# Tuning an antibody against the phage P4 primase

The target is the Toprim domain of a putative DNA primase from Enterobacteria phage P4. The site spans a set of largely hydrophobic strand residues and the neighboring helices and loops, which carry several charged side chains.

Target sequence: KRLWIAEGYATALTVHHLTGETVMVALSSVNLLSLASLARQKHPACQIVLAADRDLSGDGQKKAAAAADACEGVVALPPVFGDWNDAFT

Starting antibody Fv: VH: QLQLQESGPGLVKPSETLTLTCTVSGGSIDFNRYAWVWIRQPPGKGLEWIGHIFFLGLTDYNPSLKSRVTVSVDTSKNQFSLKLNSVAATDTALYYCARGKLSGLSISFEIWGQGTLVTVSS VL: QSALTQPASVSGSPGQSITISCTGTSSDIGGYDYVSWYQQHPGKAPELMIYKVSKRPSGVSDRFSGSKSGNTASLTISGLQAEDEADYYCSSSAYTGTVVFGGGTKLTVL

Computed backbone of the complex, before any changes:
């Protein structure tokens, strides 16, 4: 079973449309780590995936990586530079 | 015990397509925190990551090779494959398949095949 | 993408400690904790020795340790033994989803 976490609603909707899977929304980057920790606490056996942007700044990736480390999860990036919505719309 | 074995031609002519297959035994190709990886090493030189495939068919490739490379998986045969188009002498290398463990943005290559030498020569 | 920089060779005597460096940038080693180290004996496939900067897989001797400071990661081998003679490669995942290796370091045990 897989559970996704996204920072913003647009990314969450795109990932849900692509996968049909549950996506939790943090609403800001500062909430990612605490939401990821809570998600693992409530779902000890799930694969937890952080849907992050693929950008040149690296800021979103860094915050998503920290959240993934806190929940023993992974980070998934869209196949091209940009956010998940940019890649699939 | 999971094992990986590369197979394919040892000699390929320039401009042709190189296709290699990695057969997985002692376990199944699993995408839960794993990626399936190709790495190469030219004779006497260092390691070069080629690319990998992971959950949902997602792939990441070395930018220097991206225009020529495809990694694919056939779960029914428990195999994954590398296709490298338009090969040149500089593609002569020992080619390894590997299983990578994903954690955050990190990938570490835990289990390696023995490697198969591919020479590009007319 | 920038390659990671390693010294071409390092040597030491049995029982000594040696350190192999791996220098990248703020976009990989400096910004993130996803450095791995691999040992490769002649004619053999590489073997994972260290991941996520400082973690050892099960079965790897605690003589091997890893660290980083700024843009430079280090592999330290204490109590050097003859079988440690091998090539050593660092790698890092970049924030862009790519993987880069260092050029490799030949360790000679004198």
């Amino acid at each position: 079973k897989r559970l996704w976490i996204a920072e913003g609603y647009a990314t969450a909707l795109t990932v849900h449309h692509l996968t049909g899977e549950t996506v939790m929304v943090a609403l800001s980057s500062v909430n990612l780590l605490s939401l990821a920790s809570l998600a693992r606490q409530k779902h000890p056996a799930c694969q937890i995936v952080l849907a992050a942007d693929r950008d040149l700044s690296g800021d979103g990736q860094k915050k998503a990586a920290a959240a993934a480390d806190a929940c023993e999860g992974v980070v998934a990036l869209p196949p091209v530079f940009g956010d998940w919505n940019d890649a699939f719309t | 015990q999971l094992q990986l074995q590369e197979s394919g031609p040892g000699l390929v002519k320039p401009s042709e397509t190189l296709t290699l297959t990695c057969t997985v035994s002692g376990g199944s190709i699993d995408f839960n925190r794993y990626a399936w990886v190709w790495i190469r090493q030219p004779p006497g030189k260092g390691l070069e990551w080629i690319g990998h495939i992971f959950f949902l068919g997602l792939t990441d490739y070395n930018p220097s090779l991206k225009s020529r490379v495809t990694v694919s998986v056939d779960t029914s045969k428990n195999q994954f494959s590398l296709k490298l188009n338009s090969v040149a002498a500089t593609d002569t290398a020992l080619y390894y398949c590997a299983r990578g463990k994903l954690s955050g943005l990190s990938i570490s290559f835990e289990i390696w095949g023995q490697g198969t030498l591919v020479t590009v020569s007319s | 993408q920038s390659a990671l920089t390693q010294p071409a060779s390092v040597s030491g005597s049995p029982g000594q400690s040696i350190t192999i460096s791996c220098t990248g940038t703020s976009s990989d080693i400096g910004g993130y904790d996803y450095v791995s180290w691999y040992q490769q004996h002649p004619g053999k496939a590489p073997e994972l020795m260290i991941y996520k900067v400082s973690k050892r897989p099960s079965g790897v001797s605690d003589r091997f340790s890893g660290s980083k400071s700024g843009n430079t990661a280090s592999l330290t081998i204490s109590g050097l033994q003859a079988e440690d003679e091998a090539d050593y490669y660092c790698s890092s995942s970049a924030y862009t989803g790519t993987v880069v290796f260092g050029g490799g370091t030949k360790l000679t045990v004198l």

All structures and changes in binding described here were predicted, not measured. Antibody residues are labeled VH or VL and numbered sequentially along each chain.

## 1. VL Y95Q

VL Y95Q left the predicted stability of the complex essentially unchanged. The CDR-L3 tyrosine had rested against target L56, G58 and Q61. Glutamine kept only the G58 packing but preserved the hydrogen bonds to target L56 and Q61, suggesting that the ring was dispensable. The starting design remained the running best.

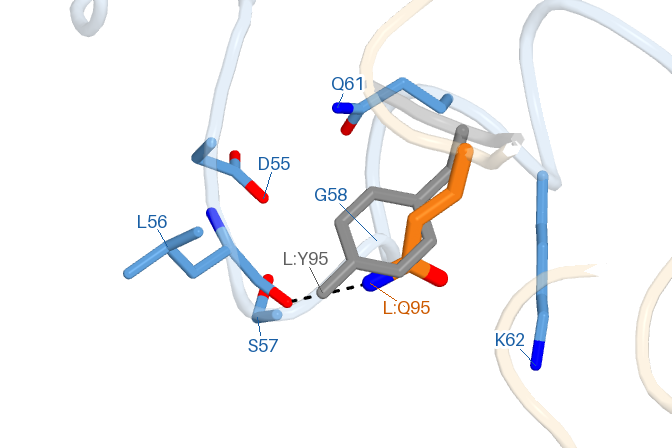
VL Y95Q near target L56, G58 and Q61, with the old side chain gray, the new one orange and target residues blue. Throughout, dashed lines are the polar contacts of just the one model drawn; a bond that most other predictions lack is treated as absent in the text.

## 2. VL T96D

With VL T96D, the complex was predicted to form about as readily. Aspartate gave up threonine's contact with target F81 and kept the backbone hydrogen bond to target R54. Despite its charge, it made no salt bridge with that arginine.

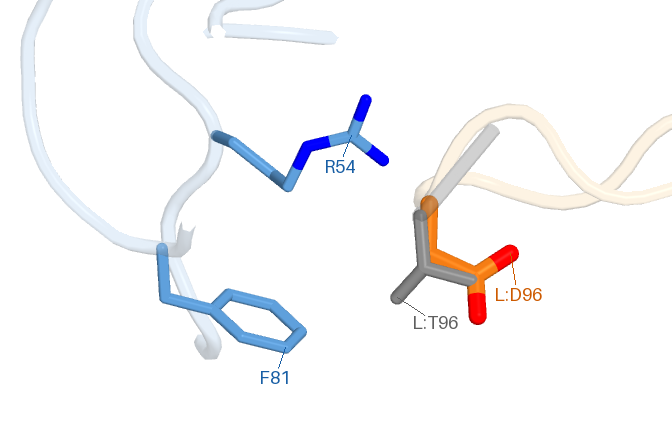
VL T96D beside target R54 and F81.

## 3. VH F55Y

The VH F55Y mutation spared predicted affinity. In CDR-H2, phenylalanine had covered target W4, V49, V74 and A76. Tyrosine retained the A76 contact and hydrogen-bonded to the backbone of target L77. The antibody shifted, gaining contacts with target R2 and Q47 but losing the salt bridge from VH D60 to target R54, perhaps an even trade.

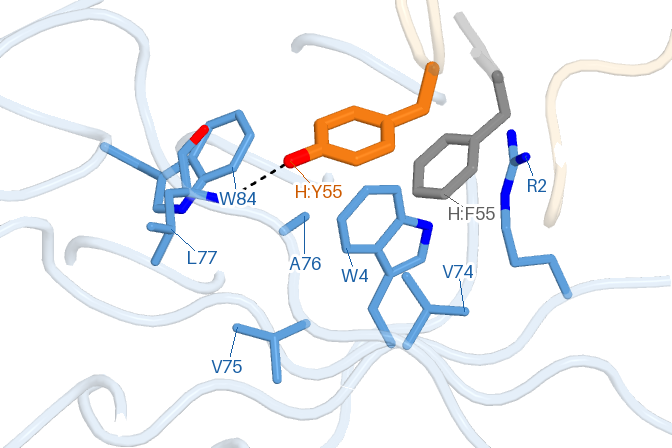
VH F55Y among target W4, V74, A76 and L77.

## 4. VL T96Y

When VL T96Y was introduced into the running best, computed binding held steady. Tyrosine kept threonine's contacts and also reached target D55 and L56. However, VL Y95 let go of target L56, and VL Y34 replaced VL K52 at target D69, so contacts seem mostly to have been redistributed.

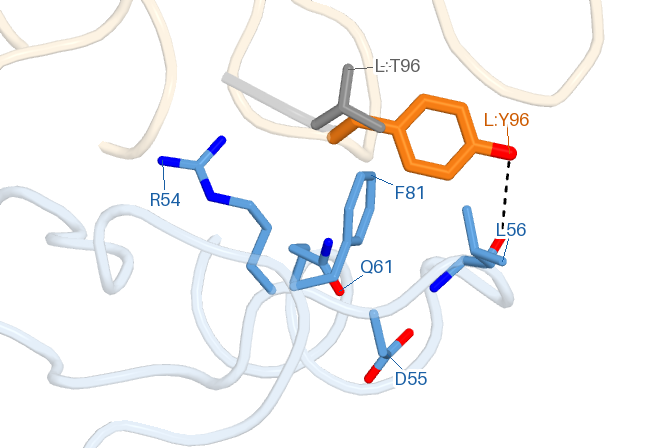
VL T96Y with target R54, D55, L56 and F81.

## 5. VH R33L

The predicted outcome of VH R33L was a probable loss of binding. This CDR-H1 arginine had hydrogen-bonded to the backbone of target E72 while sitting near the like charge of target R40. Leucine only grazed target Q47 and V74. Removing the repulsion may not have repaid the lost bond.

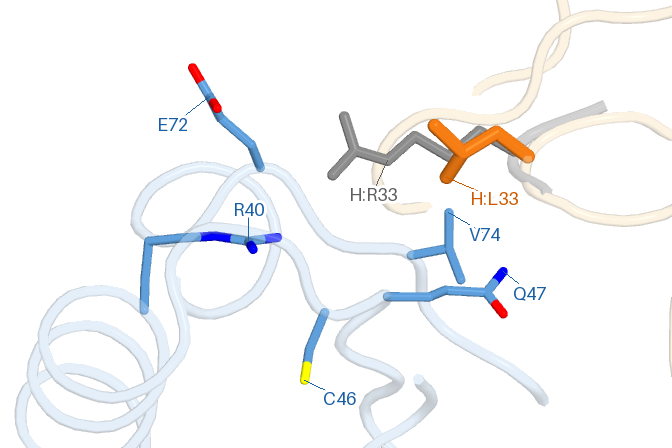
VH R33L near target R40, Q47, E72 and V74.

## 6. VH G104L

VH G104L severely destabilized the modeled complex. The CDR-H3 glycine had formed backbone-to-backbone hydrogen bonds with target G73 and V75. Such a close approach probably leaves no room for a side chain, although the leucine variant could not be placed reliably enough to confirm this.

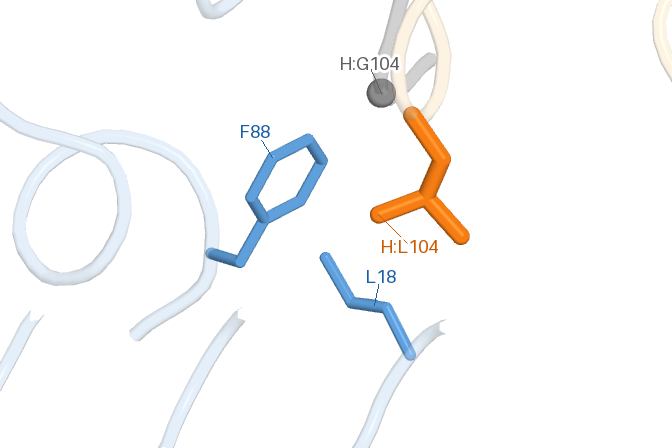
VH G104L, with the previous antibody overlaid on the new pose and target L18 and F88 drawn.

## 7. VL G31E

With VL G31E, the complex was expected to form about as readily as before. Glycine in CDR-L1 had only skimmed target K62, whereas glutamate hydrogen-bonded to it, though through its backbone rather than its acid group. The antibody also moved, losing the salt bridge to target R54 and some VH F55 packing, which may have offset any gain.

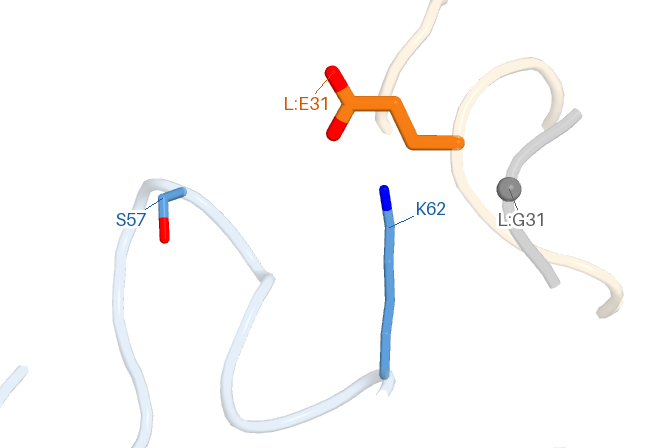
VL G31E beside target S57 and K62.

## 8. VL K52R

The VL K52R mutation left predicted affinity intact. Lysine and arginine each formed a salt bridge from CDR-L2 to target D69, so either positive side chain appeared to serve. The starting design was still the running best.

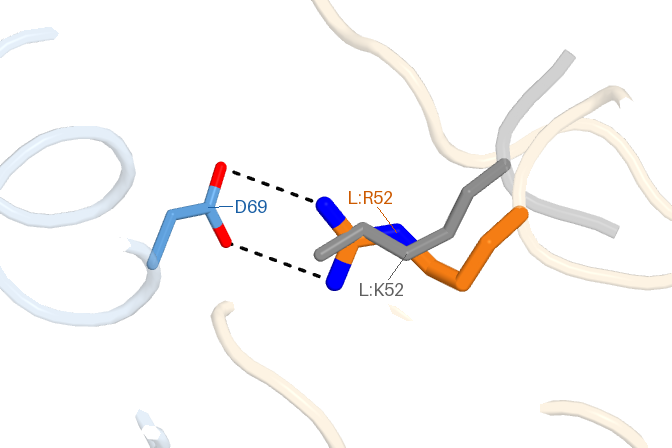
VL K52R facing target D69.

## 9. VH D60E

When VH D60E was introduced, predicted binding improved. Both acids made a salt bridge from CDR-H2 to target R54, so the contacts alone did not explain the gain. Glutamate's extra methylene may have let it reach the arginine with less strain. This variant became the running best.

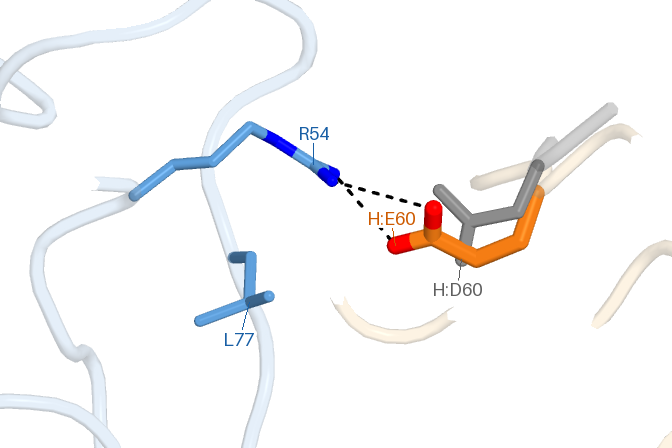
VH D60E with target R54 and L77.

## 10. VH R33Y

The outcome of VH R33Y was no real change in computed binding. Tyrosine replaced the charge repulsion at target R40 with a hydrogen bond, bonded to the backbones of target C46, I48 and E72, and lay against target Q47, G73 and V74. Why this richer network brought no benefit was unclear, and the mutation was not kept.

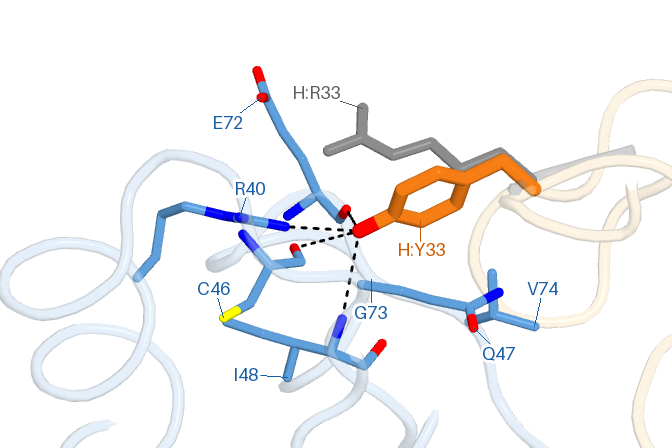
VH R33Y among target R40, C46, Q47, I48 and E72.

## 11. VH L102I

VH L102I destabilized the predicted complex. Leucine in CDR-H3 had made only glancing contact with target V74, and isoleucine packed against it more fully. Meanwhile, VH N32 engaged target R2 and Q47 as VH F55 lost them. Branching close to the backbone may have disturbed the loop, but the contacts gave no clear cause.

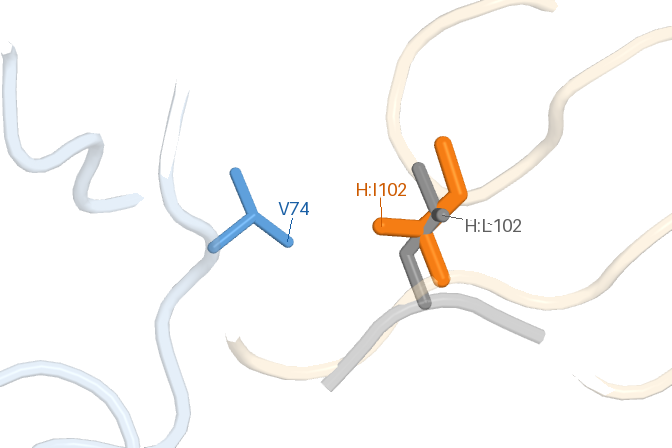
VH L102I beside target V74.

## 12. VH F55M

With VH F55M, the complex was predicted to form more readily. In the running best, phenylalanine had touched target R2, W4, Q47, V49, V74 and A76. Methionine concentrated on target W4 and V49, while VH L56 reached target T19 and VH N32 gained hydrogen bonds. A slimmer, flexible side chain may have let its neighbors settle. It was carried forward alongside VH D60E.

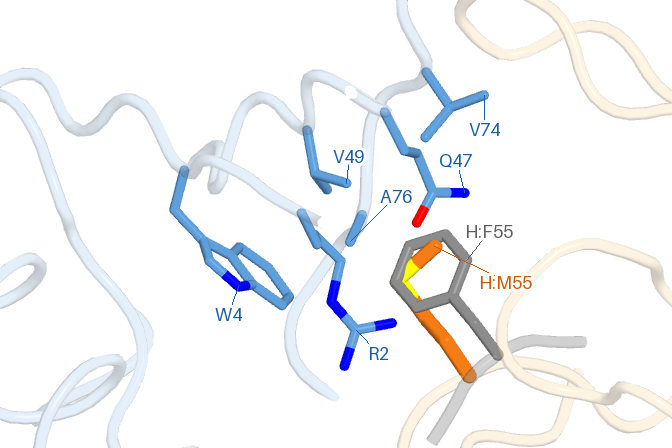
VH F55M against target W4, V49, V74 and A76.

## 13. VH L58D

The VH L58D mutation badly compromised predicted affinity. The CDR-H2 leucine had only brushed target L77, P79 and W84, and aspartate stayed loosely beside L77 and W84. Even with so little contact, holding an unpaired charge against a hydrophobic surface probably cost favorable interactions with water.

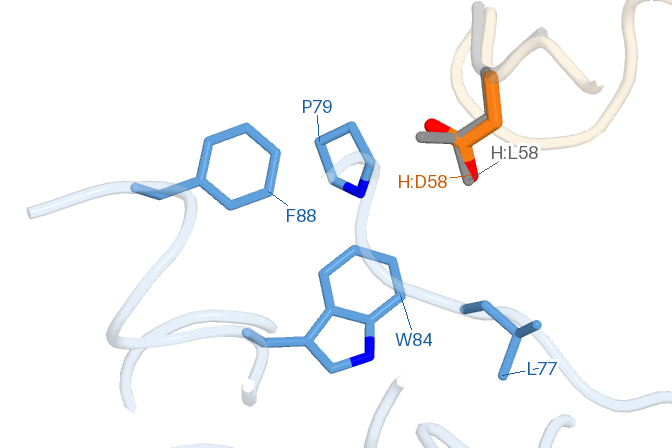
VH L58D near target L77, P79 and W84.

## 14. VH S103Y

When VH S103Y was introduced into the running best, modeled binding held steady. Serine and tyrosine alike made little contact with target G73 and V74. This CDR-H3 position apparently had room for a ring but little for it to grip, and serine stayed.

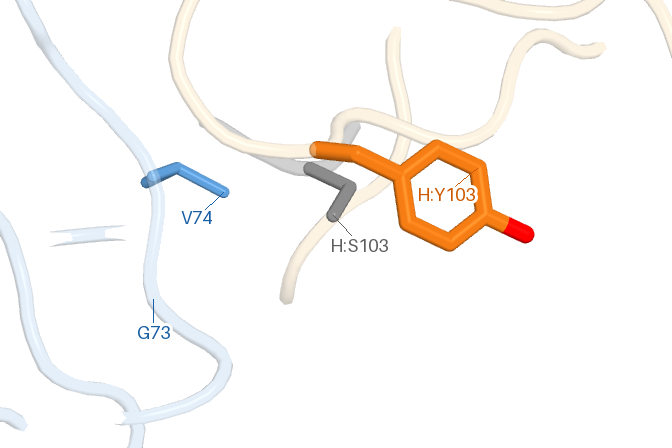
VH S103Y alongside target G73 and V74.

## 15. VH R33N

The outcome of VH R33N was a predicted gain in binding. By now, arginine was merely grazing target Q47. Asparagine hydrogen-bonded to that glutamine and packed against target V74, while the backbone of VH F31 took over from VH N32 in bonding to target Q47. A short amide plausibly suited the spacing here, and the mutation joined the running best.

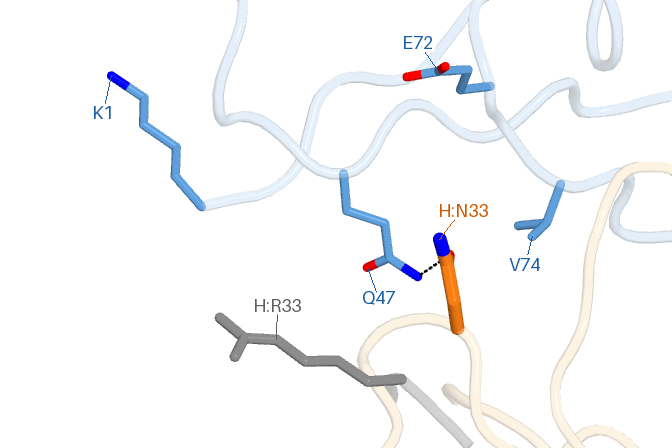
VH R33N with target Q47, E72 and V74.

## 16. VH M55W

VH M55W greatly destabilized the computed complex. Tryptophan kept methionine's contacts with target R2, W4 and V49 and added target Q47, but the VH F31 hydrogen bond to that glutamine disappeared. The large, rigid indole may have crowded the site.

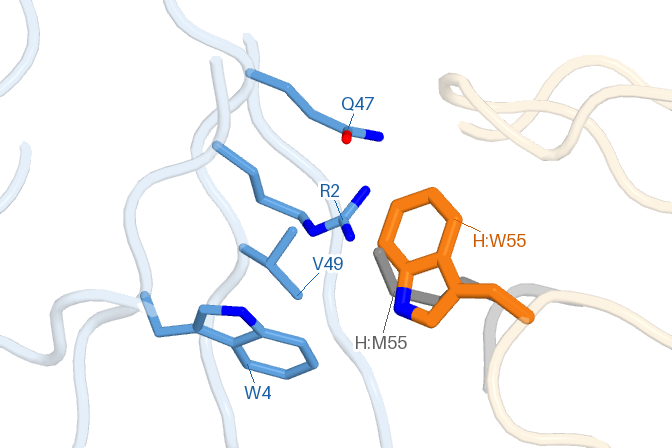
VH M55W among target R2, W4, Q47 and V49.

## 17. VH L56S

With VH L56S, the complex was predicted to form far less readily. The CDR-H2 leucine had nestled against target W4 and T19, and small, polar serine probably could not replace that packing. No dependable binding arrangement emerged, so the new contacts were unknown.

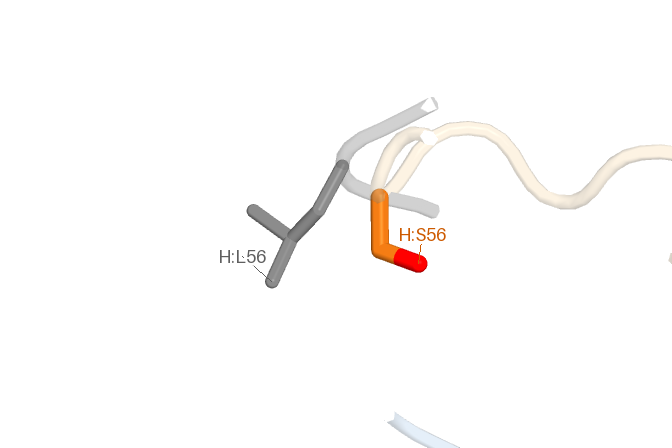
VH L56S, with the previous antibody overlaid on the new pose.

## 18. VL Y32W

The VL Y32W mutation spared expected affinity. Tyrosine in CDR-L1 had leaned on target K62, and tryptophan extended that contact to target Q61. Either ring seemed adequate against these long helical side chains, and tyrosine was retained.

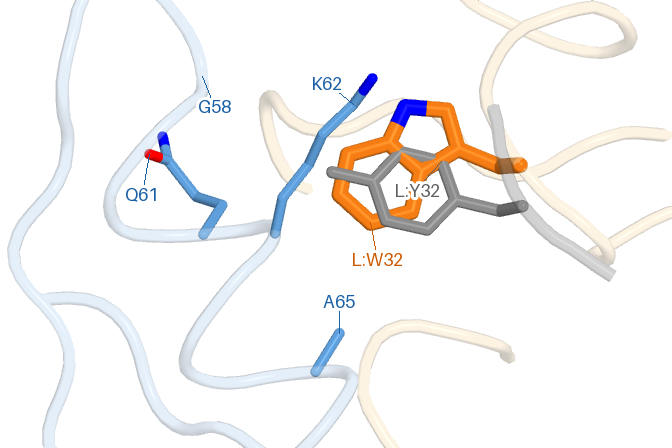
VL Y32W beside target Q61, K62 and A65.

## The final design

The overall best was VH R33N + VH F55M + VH D60E. It was predicted to bind far better than the starting antibody, with a confidently modeled interface.

Final sequence: VH: QLQLQESGPGLVKPSETLTLTCTVSGGSIDFNNYAWVWIRQPPGKGLEWIGHIFMLGLTEYNPSLKSRVTVSVDTSKNQFSLKLNSVAATDTALYYCARGKLSGLSISFEIWGQGTLVTVSS VL: QSALTQPASVSGSPGQSITISCTGTSSDIGGYDYVSWYQQHPGKAPELMIYKVSKRPSGVSDRFSGSKSGNTASLTISGLQAEDEADYYCSSSAYTGTVVFGGGTKLTVL

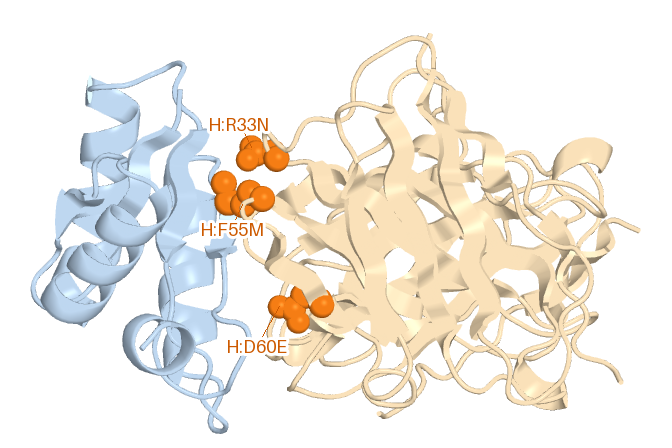
The final complex, with the target pale blue, the antibody pale orange and the side chains of VH N33, M55 and E60 as orange spheres.

## What this target wants from a binder

At the center, the predictions favor glycine at VH 104, pairing its backbone with target G73 and V75. Beside it, VH 102 did better as leucine than isoleucine, and VH L105, never varied, packed against target Q61, A65, V75 and L77.

On the hydrophobic surface around target W4, V49 and W84, they favor medium-sized nonpolar side chains: methionine at VH 55 and leucines at VH 56 and 58. The preferred polar partners are asparagine at VH 33 for target Q47 and glutamate at VH 60 for target R54.

VL was more forgiving. Lysine or arginine at VL 52 paired with target D69, tyrosine or tryptophan at VL 32 covered target K62, and VL 95 and 96 kept their backbone hydrogen bonds with each side chain tried.

The predictions argue most strongly against bulk at VH 104, tryptophan at VH 55, a small polar residue at VH 56 and a negative charge at VH 58. They also caution against chasing extra contacts, which often brought no gain in modeled binding.